The starting design is an 88-residue minibinder against papillomavirus protein E6. Its first two helices and the loop between them lie along the target, while the end of helix 3 and the following loop add backbone hydrogen bonds.

Target: MAEVCPVRLDDFCNYYCVSLFDLSLPCIFCKFICDLQDLASFHLKRLSIVWRSGNPFICCRKCVRLSALYEAENYCVCVVKASALEGLLHKSLQSITIRCLCCYQLLDLCEKLDCCVRDENFSLVRGTWRGPCRTCISK

Starting design: NSFEELVKEVVDNALNPGEKEEVDKEQLARYLMSENREEIKGASSKEEAKRIIKKHFPGMKDLREKIEEIVFGGISFEREVELARKLL

In silico complex, binder last:
């Protein structure tokens, strides 16, 4: 069989016949083994397993937040009003992928619309659009 | 530095490449200059101009030499848009 490198965590578990409870995958940044909450967060954010030299890595919640904040601080190109983004991209707000500035959580349509109502901004960070998710807006 | 390269590589791998959204740089520059025109033209000092530009263009390493022209230069709106586009 050709070597298969599943990029989704559930596909990884199914392919290798392992339980999430027994899974020990390291964070690519800090190298510590990720706990169950790290694994669940990684999967729910629809992040992809990083394969290096045949070894699978994920990102723990702490390093995900640090990476997101680092990118926002260092690579934000510009900021636009949320209500202007549909016109700038010629796409509906529902179809535009927006991730959280602080944690990479995917924004749902309600979160995107809330940004428009609150006169919030979206930030362009290395070609992707970022905004506040409902969990991080209170922090 | 190697940390910067690691973050970019890991994030690009972990985030789907299809999540990148192409945007017309001239249209974006036109939006930014027209939407913020009054604030930009209201700057009375280099420090104020820097704050205004950083507010709307946070990644501004290469904007410094253009700040005085954009803010104080008495140039046409179309020229302002062209200068901003080159910085995006």
């Amino acid at each position: 069989m050709a070597e298969v490198c599943p990029v989704r965590l559930d596909d990884f578990c199914n392919y290798y016949c392992v339980s999430l409870f027994d899974l020990s995958l390291p964070c690519i940044f800090c190298k510590f083994i990720c706990d169950l909450q790290d694994l669940a967060s990684f999967h729910l954010k629809r992040l992809s397993i990083v394969w290096r030299s045949g070894n699978p890595f994920i990102c723990c919640r702490k390093c995900v937040r640090l990476s997101a904040l680092y990118e926002a601080e260092n690579y934000c190109v510009c900021v636009v009003k949320a209500s202007a983004l549909e016109g700038l991209l010629h796409k509906s707000l529902q179809s535009i992928t927006i991730r959280c500035l602080c944690c990479y959580q995917l924004l749902d349509l309600c979160e995107k619309l809330d940004c428009c109502v609150r006169d919030e901004n979206f930030s362009l960070v290395r070609g992707t659009w970022r905004g506040p998710c409902r969990t991080c807006i209170s922090k | 530095n190697s940390f910067e390269e690691l973050v970019k590589e890991v994030v690009d791998n972990a985030l789907n490449p299809g999540e990148k959204e192409e945007v017309d740089k001239e249209q974006l520059a036109r939006y930014l200059m027209s939407e913020n025109r009054e604030e930009i033209k209201g700057a009375s000092s280099k420090e104020e101009a820097k704050r205004i530009i950083k507010k709307h263009f946070p990644g501004m390493k290469d904007l410094r030499e253009k700040i005085e022209e954009i803010v104080f230069g008495g140039i046409s709106f179309e020229r302002e848009v062209e200068l901003a586009r080159k910085l995006l």

Structures and binding outcomes alike are computed, not measured. Each candidate modifies the template, the best design so far. Replaced residues are always the binder's, and their partners are the target's.

## Candidate 1

Problem: In helix 1, V10 touches target I28 and F29, and A14 pairs backbones with S48. Binder L28 and P58 meet target C78 and C76, respectively. What does V10M/A14L/L28M/P58R do?

Solution: It is predicted to weaken binding. L14 and M28 reach more hydrophobic surface, but R58 only grazes the target, and binder E9 loses its salt bridge to target R52. Such losses may outweigh the added packing.

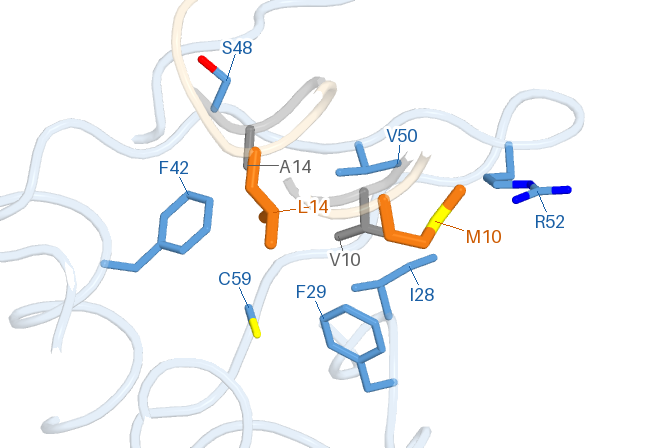
A14L/V10M (old side chains gray, new orange) near target I28, F29, F42, S48, V50 and C59 (blue). Dashes in these pictures mark polar contacts in a single prediction; only those that persist from model to model count as bonds in the text.

## Candidate 2

Problem: Q27 in helix 2 touches target L88 and hydrogen-bonds to H90 and the G87 backbone. K55 skims target V79. How does Q27L/K55R fare?

Solution: It underperforms in silico. L27 keeps only L88, R55 has no steady partner, and binder P58 and G59 release target C76. The lost hydrogen bonds may go uncompensated here.

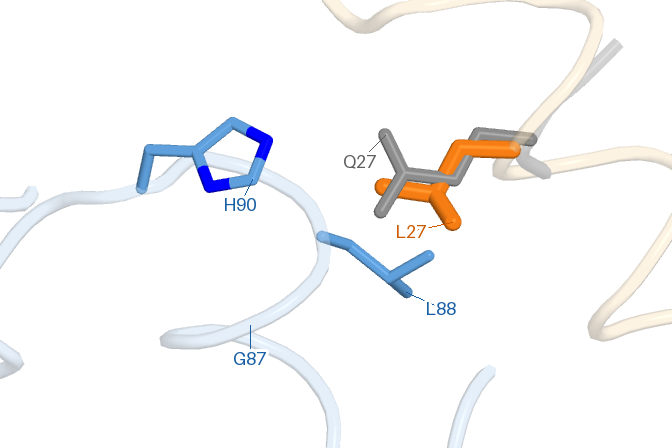
Q27L beside target G87, L88 and H90.

## Candidate 3

Problem: Loop residue E21 forms a salt bridge with target K91, pairs backbones with G127 and touches L89 and W129. N13 meets target V50, Q27 bonds to G87 and H90, and P58 touches C76. What follows from N13S/E21P/Q27E/P58K?

Solution: The set is expected to hurt. P21 retains only W129, E27 only H90, and K58 disengages. Proline lacks both a charge and a backbone NH, which may contribute.

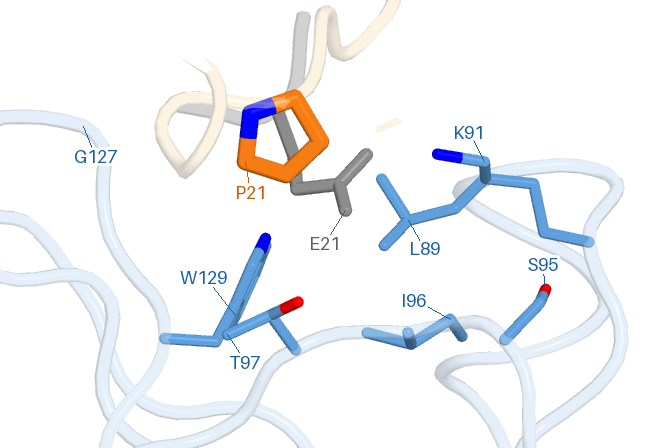
E21P near target L89, K91, G127 and W129.

## Candidate 4

Problem: E21 pairs with target K91, while the binder's terminal L88 brushes target V77. What about E21Q/L88K?

Solution: By the model, binding is less likely. Q21 still hydrogen-bonds to K91 and G127 and adds the T97 backbone, while K88 finds no lasting contact. Losing the salt bridge is a plausible cause.

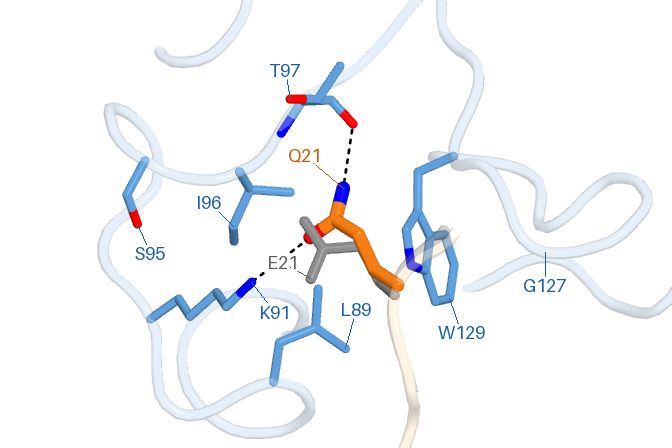
E21Q near target K91, T97 and G127.

## Candidate 5

Problem: Y31 in helix 2 rests against target V80, A84 and L88 and hydrogen-bonds to the K81 backbone. P58 touches target C76. How does Y31W/P58I compare?

Solution: It is predicted to destabilize the complex greatly. W31 loses V80 and the hydrogen bond, and I58 makes only glancing contact. Tyrosine's shape and hydroxyl probably suit this patch better.

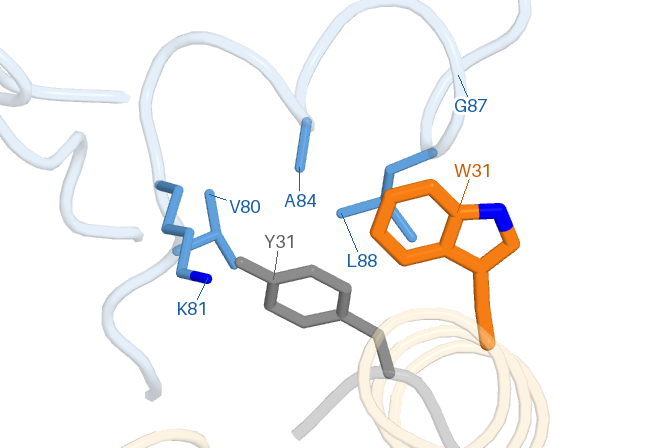
Y31W against target V80, K81, A84 and L88.

## Candidate 6

Problem: V11 in helix 1 sits against target E71 and Y104, and L32 in helix 2 against C78. What does V11F/L32I do?

Solution: Predicted binding weakens sharply. F11 adds target S67 and I32 adds V80, while binder N13 leaves target V50. These contacts do not explain so large a drop.

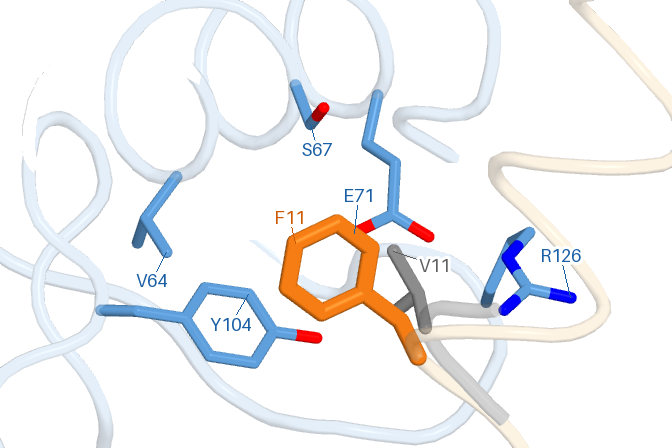
V11F near target S67, E71 and Y104.

## Candidate 7

Problem: K8 lies along target Y75 and R126, while N13, L28 and P58 touch target V50, C78 and C76, respectively. How does K8E/N13K/L28M/P58R fare?

Solution: In silico, it underperforms. E8 hydrogen-bonds to Y75 and M28 packs more widely, but the binder loses contacts with target L89, and R58 is loosely engaged. Local gains may come at their neighbors' expense.

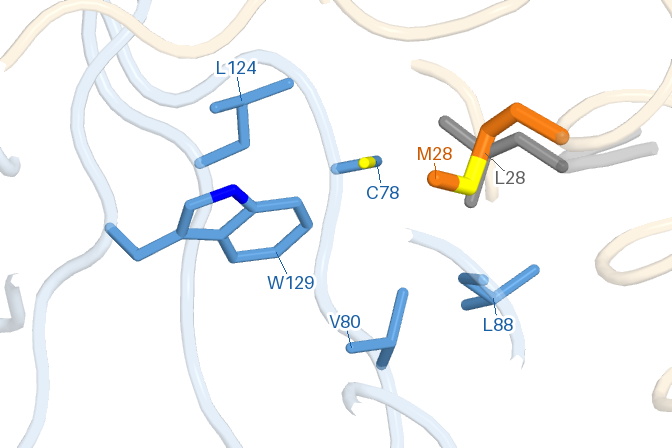
L28M among target C78, V80, L88 and W129.

## Candidate 8

Problem: N13 touches target V50, E22 brushes L89, Q27 bonds to G87 and H90, and H56 pairs backbones with V79. What follows from N13E/E22P/Q27L/H56Y?

Solution: It is predicted to stabilize the complex and becomes the template. E13 adds a salt bridge to target R52, P22 and Y56 preserve the old contacts, and L27 keeps only L88. The bridge is a plausible reason, though no replacement is isolated, and Q27L also appears in a losing candidate.

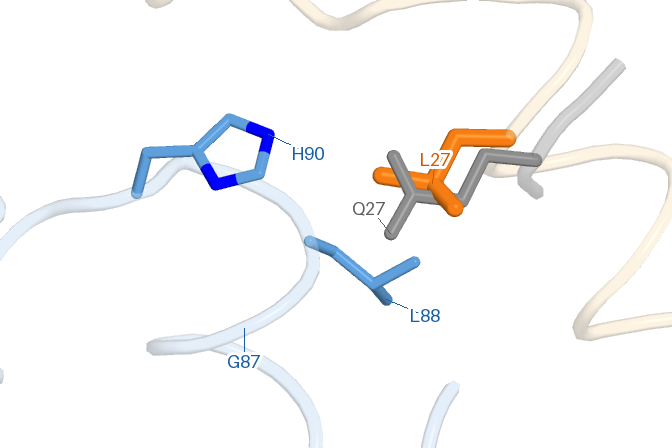
Q27L with target G87, L88 and H90.

## Candidate 9

Problem: E9 in helix 1 pairs with target R52, and E38 in helix 2 has no steady partner. What does E9D/E38R do?

Solution: It outperforms by a wide margin in silico and becomes the template. D9 keeps the bridge. Although R38 sits near the similarly charged target K81, binder E35 now forms a salt bridge with that lysine. Binder E4 and F57 also engage target Y75 and C78, so the benefit may be indirect.

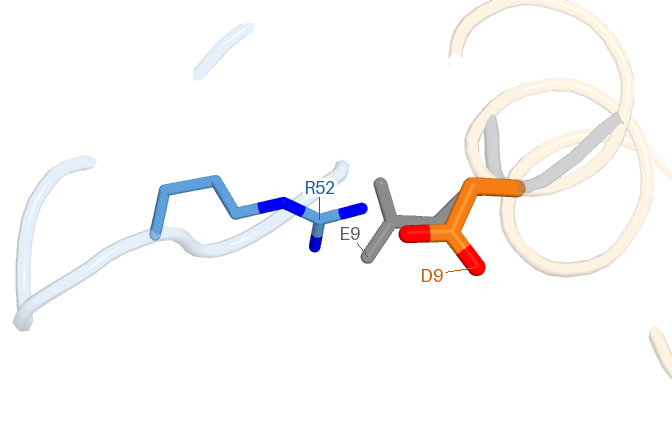
E9D beside target R52.

## Candidate 10

Problem: D9 pairs with target R52, L27 touches L88, Y56 bonds to the V79 backbone, and F57 leans on C78. How does D9E/L27A/Y56H/F57V compare?

Solution: It is expected to hurt. E9 retains the bridge, but H56 loses the backbone bond, and A27 and V57 scarcely reach the target. The smaller side chains probably leave hydrophobic surface uncovered.

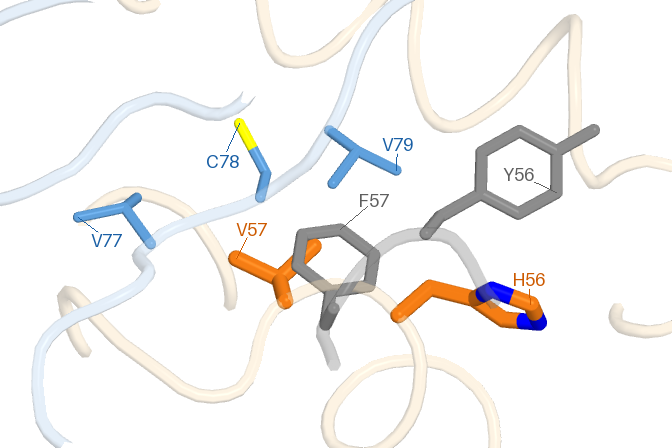
Y56H/F57V along target V77, C78 and V79.

## Candidate 11

Problem: K8 contacts target Y75 and R126, and V11 contacts E71 and Y104. What about K8E/V11I?

Solution: Predicted binding is essentially unchanged, and the template stays. E8 gains a hydrogen bond to target Y75 as binder E4 loses its own, and I11 trades target E71 for F29 and S67. The exchanges seem to cancel.

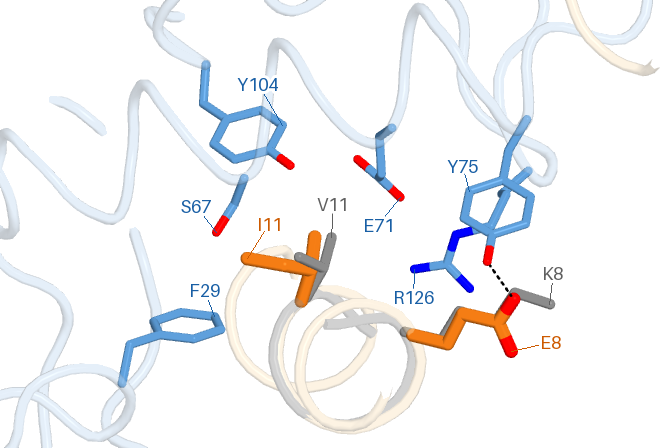
V11I/K8E near target F29, S67, Y75, Y104 and R126.

## Candidate 12

Problem: K20 bonds to the target R126 backbone, and E21 engages K91, T97, G127 and W129. L27 and F57 cover target L88 and C78. How does K20E/E21I/L27N/F57M fare?

Solution: The model finds it far less likely to bind. E20 disengages, I21 touches only target L89, and N27 and M57 make faint contact. Dismantling the loop's polar network probably contributes.

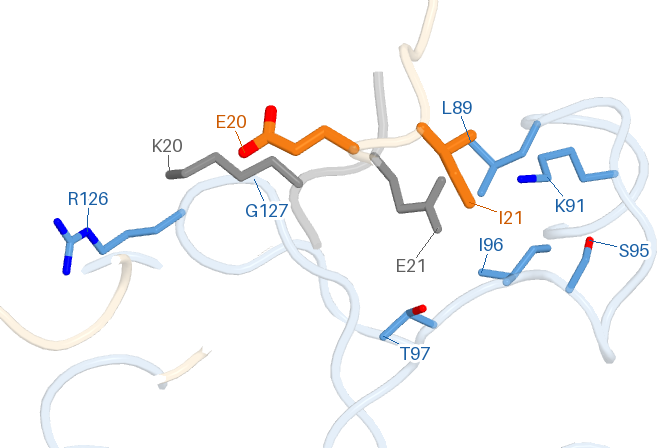
E21I/K20E near target L89, K91, T97, R126 and G127.

## Candidate 13

Problem: E4 hydrogen-bonds to target Y75, V23 touches L89, Y31 covers V80, A84 and L88, and E35 pairs with K81. What does E4N/V23Y/Y31I/E35K do?

Solution: It is predicted to destabilize the complex severely. N4 and Y23 find new partners, but I31 keeps only V80 and K35 loses the bridge. The missing ring and reversed charge are likely causes.

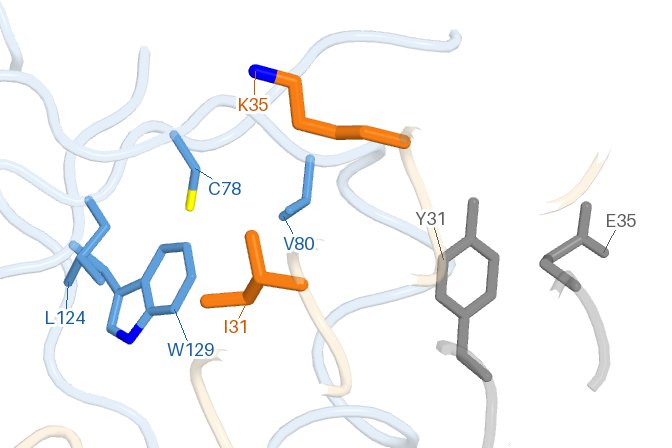
Y31I/E35K near target C78, V80, L124 and W129, with the old binder laid onto the new pose.

## Candidate 14

Problem: At opposite ends of helix 1, E4 bonds to target Y75 and A14 to the S48 backbone. What follows from E4R/A14V?

Solution: It roughly ties in silico, so the template stays. R4 moves to target Y70, and V14 keeps its bond while adding L47 and C59. New packing may offset the lost hydrogen bond.

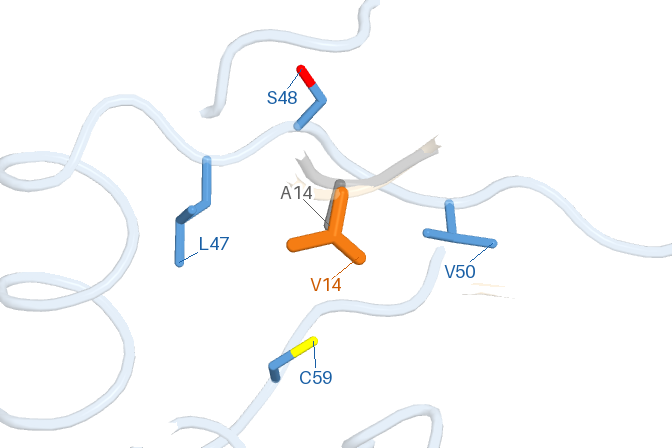
A14V beside target L47, S48, V50 and C59.

## Candidate 15

Problem: E4 bonds to target Y75, V7 lightly touches the surface around F29, A14 bonds to S48, and P58 rests on C76, C78 and V79. How does E4W/V7H/A14V/P58K compare?

Solution: It is expected to hurt considerably. W4 spreads across target F29, C63, L66, S67 and Y70, H7 meets F29, and K58 disengages. Binder F3, L6 and V11 lose earlier contacts, suggesting that disturbed helix 1 packing compounds the loss of proline.

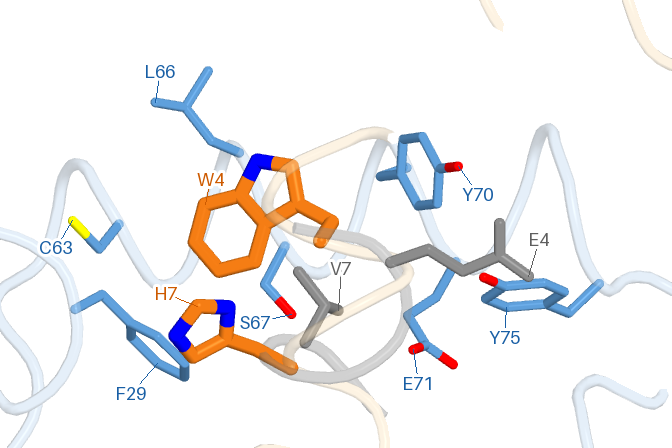
E4W/V7H near target F29, C63, L66, S67, Y70 and Y75.

## Candidate 16

Problem: E21 engages target K91, T97, G127 and W129, while Y31 contacts V80, K81, A84 and L88. What does E21D/Y31D do?

Solution: It is predicted to weaken binding greatly. D21 keeps the salt bridge and touches target L89 but loses its other partners, and D31 retains only L88. Aspartate may be too short at 21 and too small and polar at 31, though the effects cannot be separated.

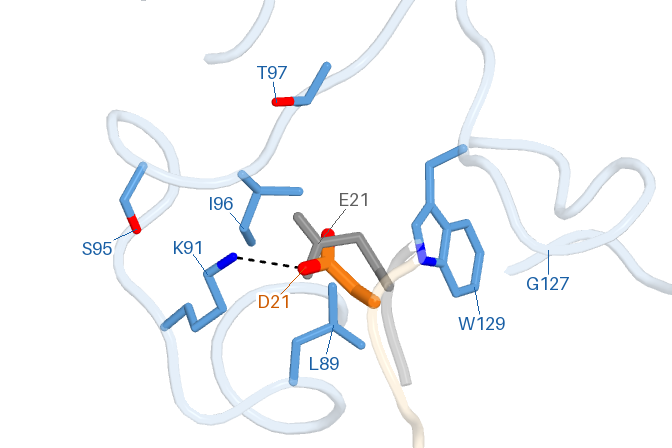
E21D near target L89, K91, T97, G127 and W129.

## What the target wants

Candidate 9 is the best design, carrying E9D/N13E/E22P/Q27L/E38R/H56Y. It far outperforms the start in silico, and its interface is confidently predicted.

Final design: NSFEELVKDVVDEALNPGEKEPVDKELLARYLMSENRREIKGASSKEEAKRIIKKYFPGMKDLREKIEEIVFGGISFEREVELARKLL

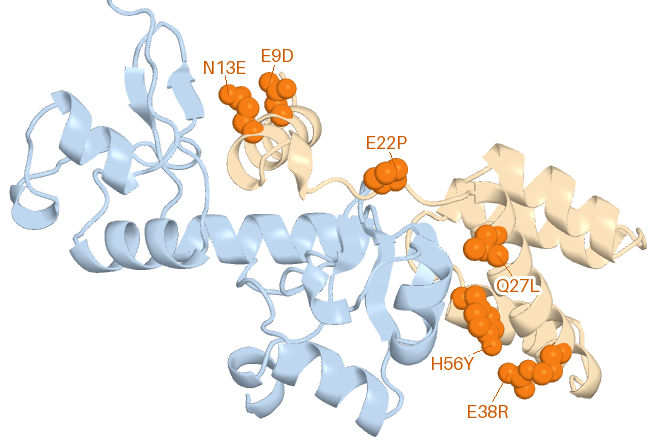
The final complex, with the target pale blue, the binder pale orange and side chains that differ from the start as orange spheres.

The predictions favor acidic binder residues facing the target's basic ones: D9 and E13 at R52, D12 at R126, E19 at R99, E21 at K91 and E35 at K81. They also favor hydrophobic cover, with binder V10 on target I28 and F29, valine or isoleucine at 11 on Y104, Y31 across V80, A84 and L88, and F57 and P58 around C78. Binder positions 14, 21, 56, 59 and 60 add backbone pairing.

Every candidate replacing binder E21, Y31 or P58 underperforms in silico, although always alongside other replacements. With that caveat, the predictions favor keeping those residues and avoiding bulky rings at binder positions 4 and 11 or a positive charge at 35. Extra packing alone is a poor guide, especially when existing contacts disappear.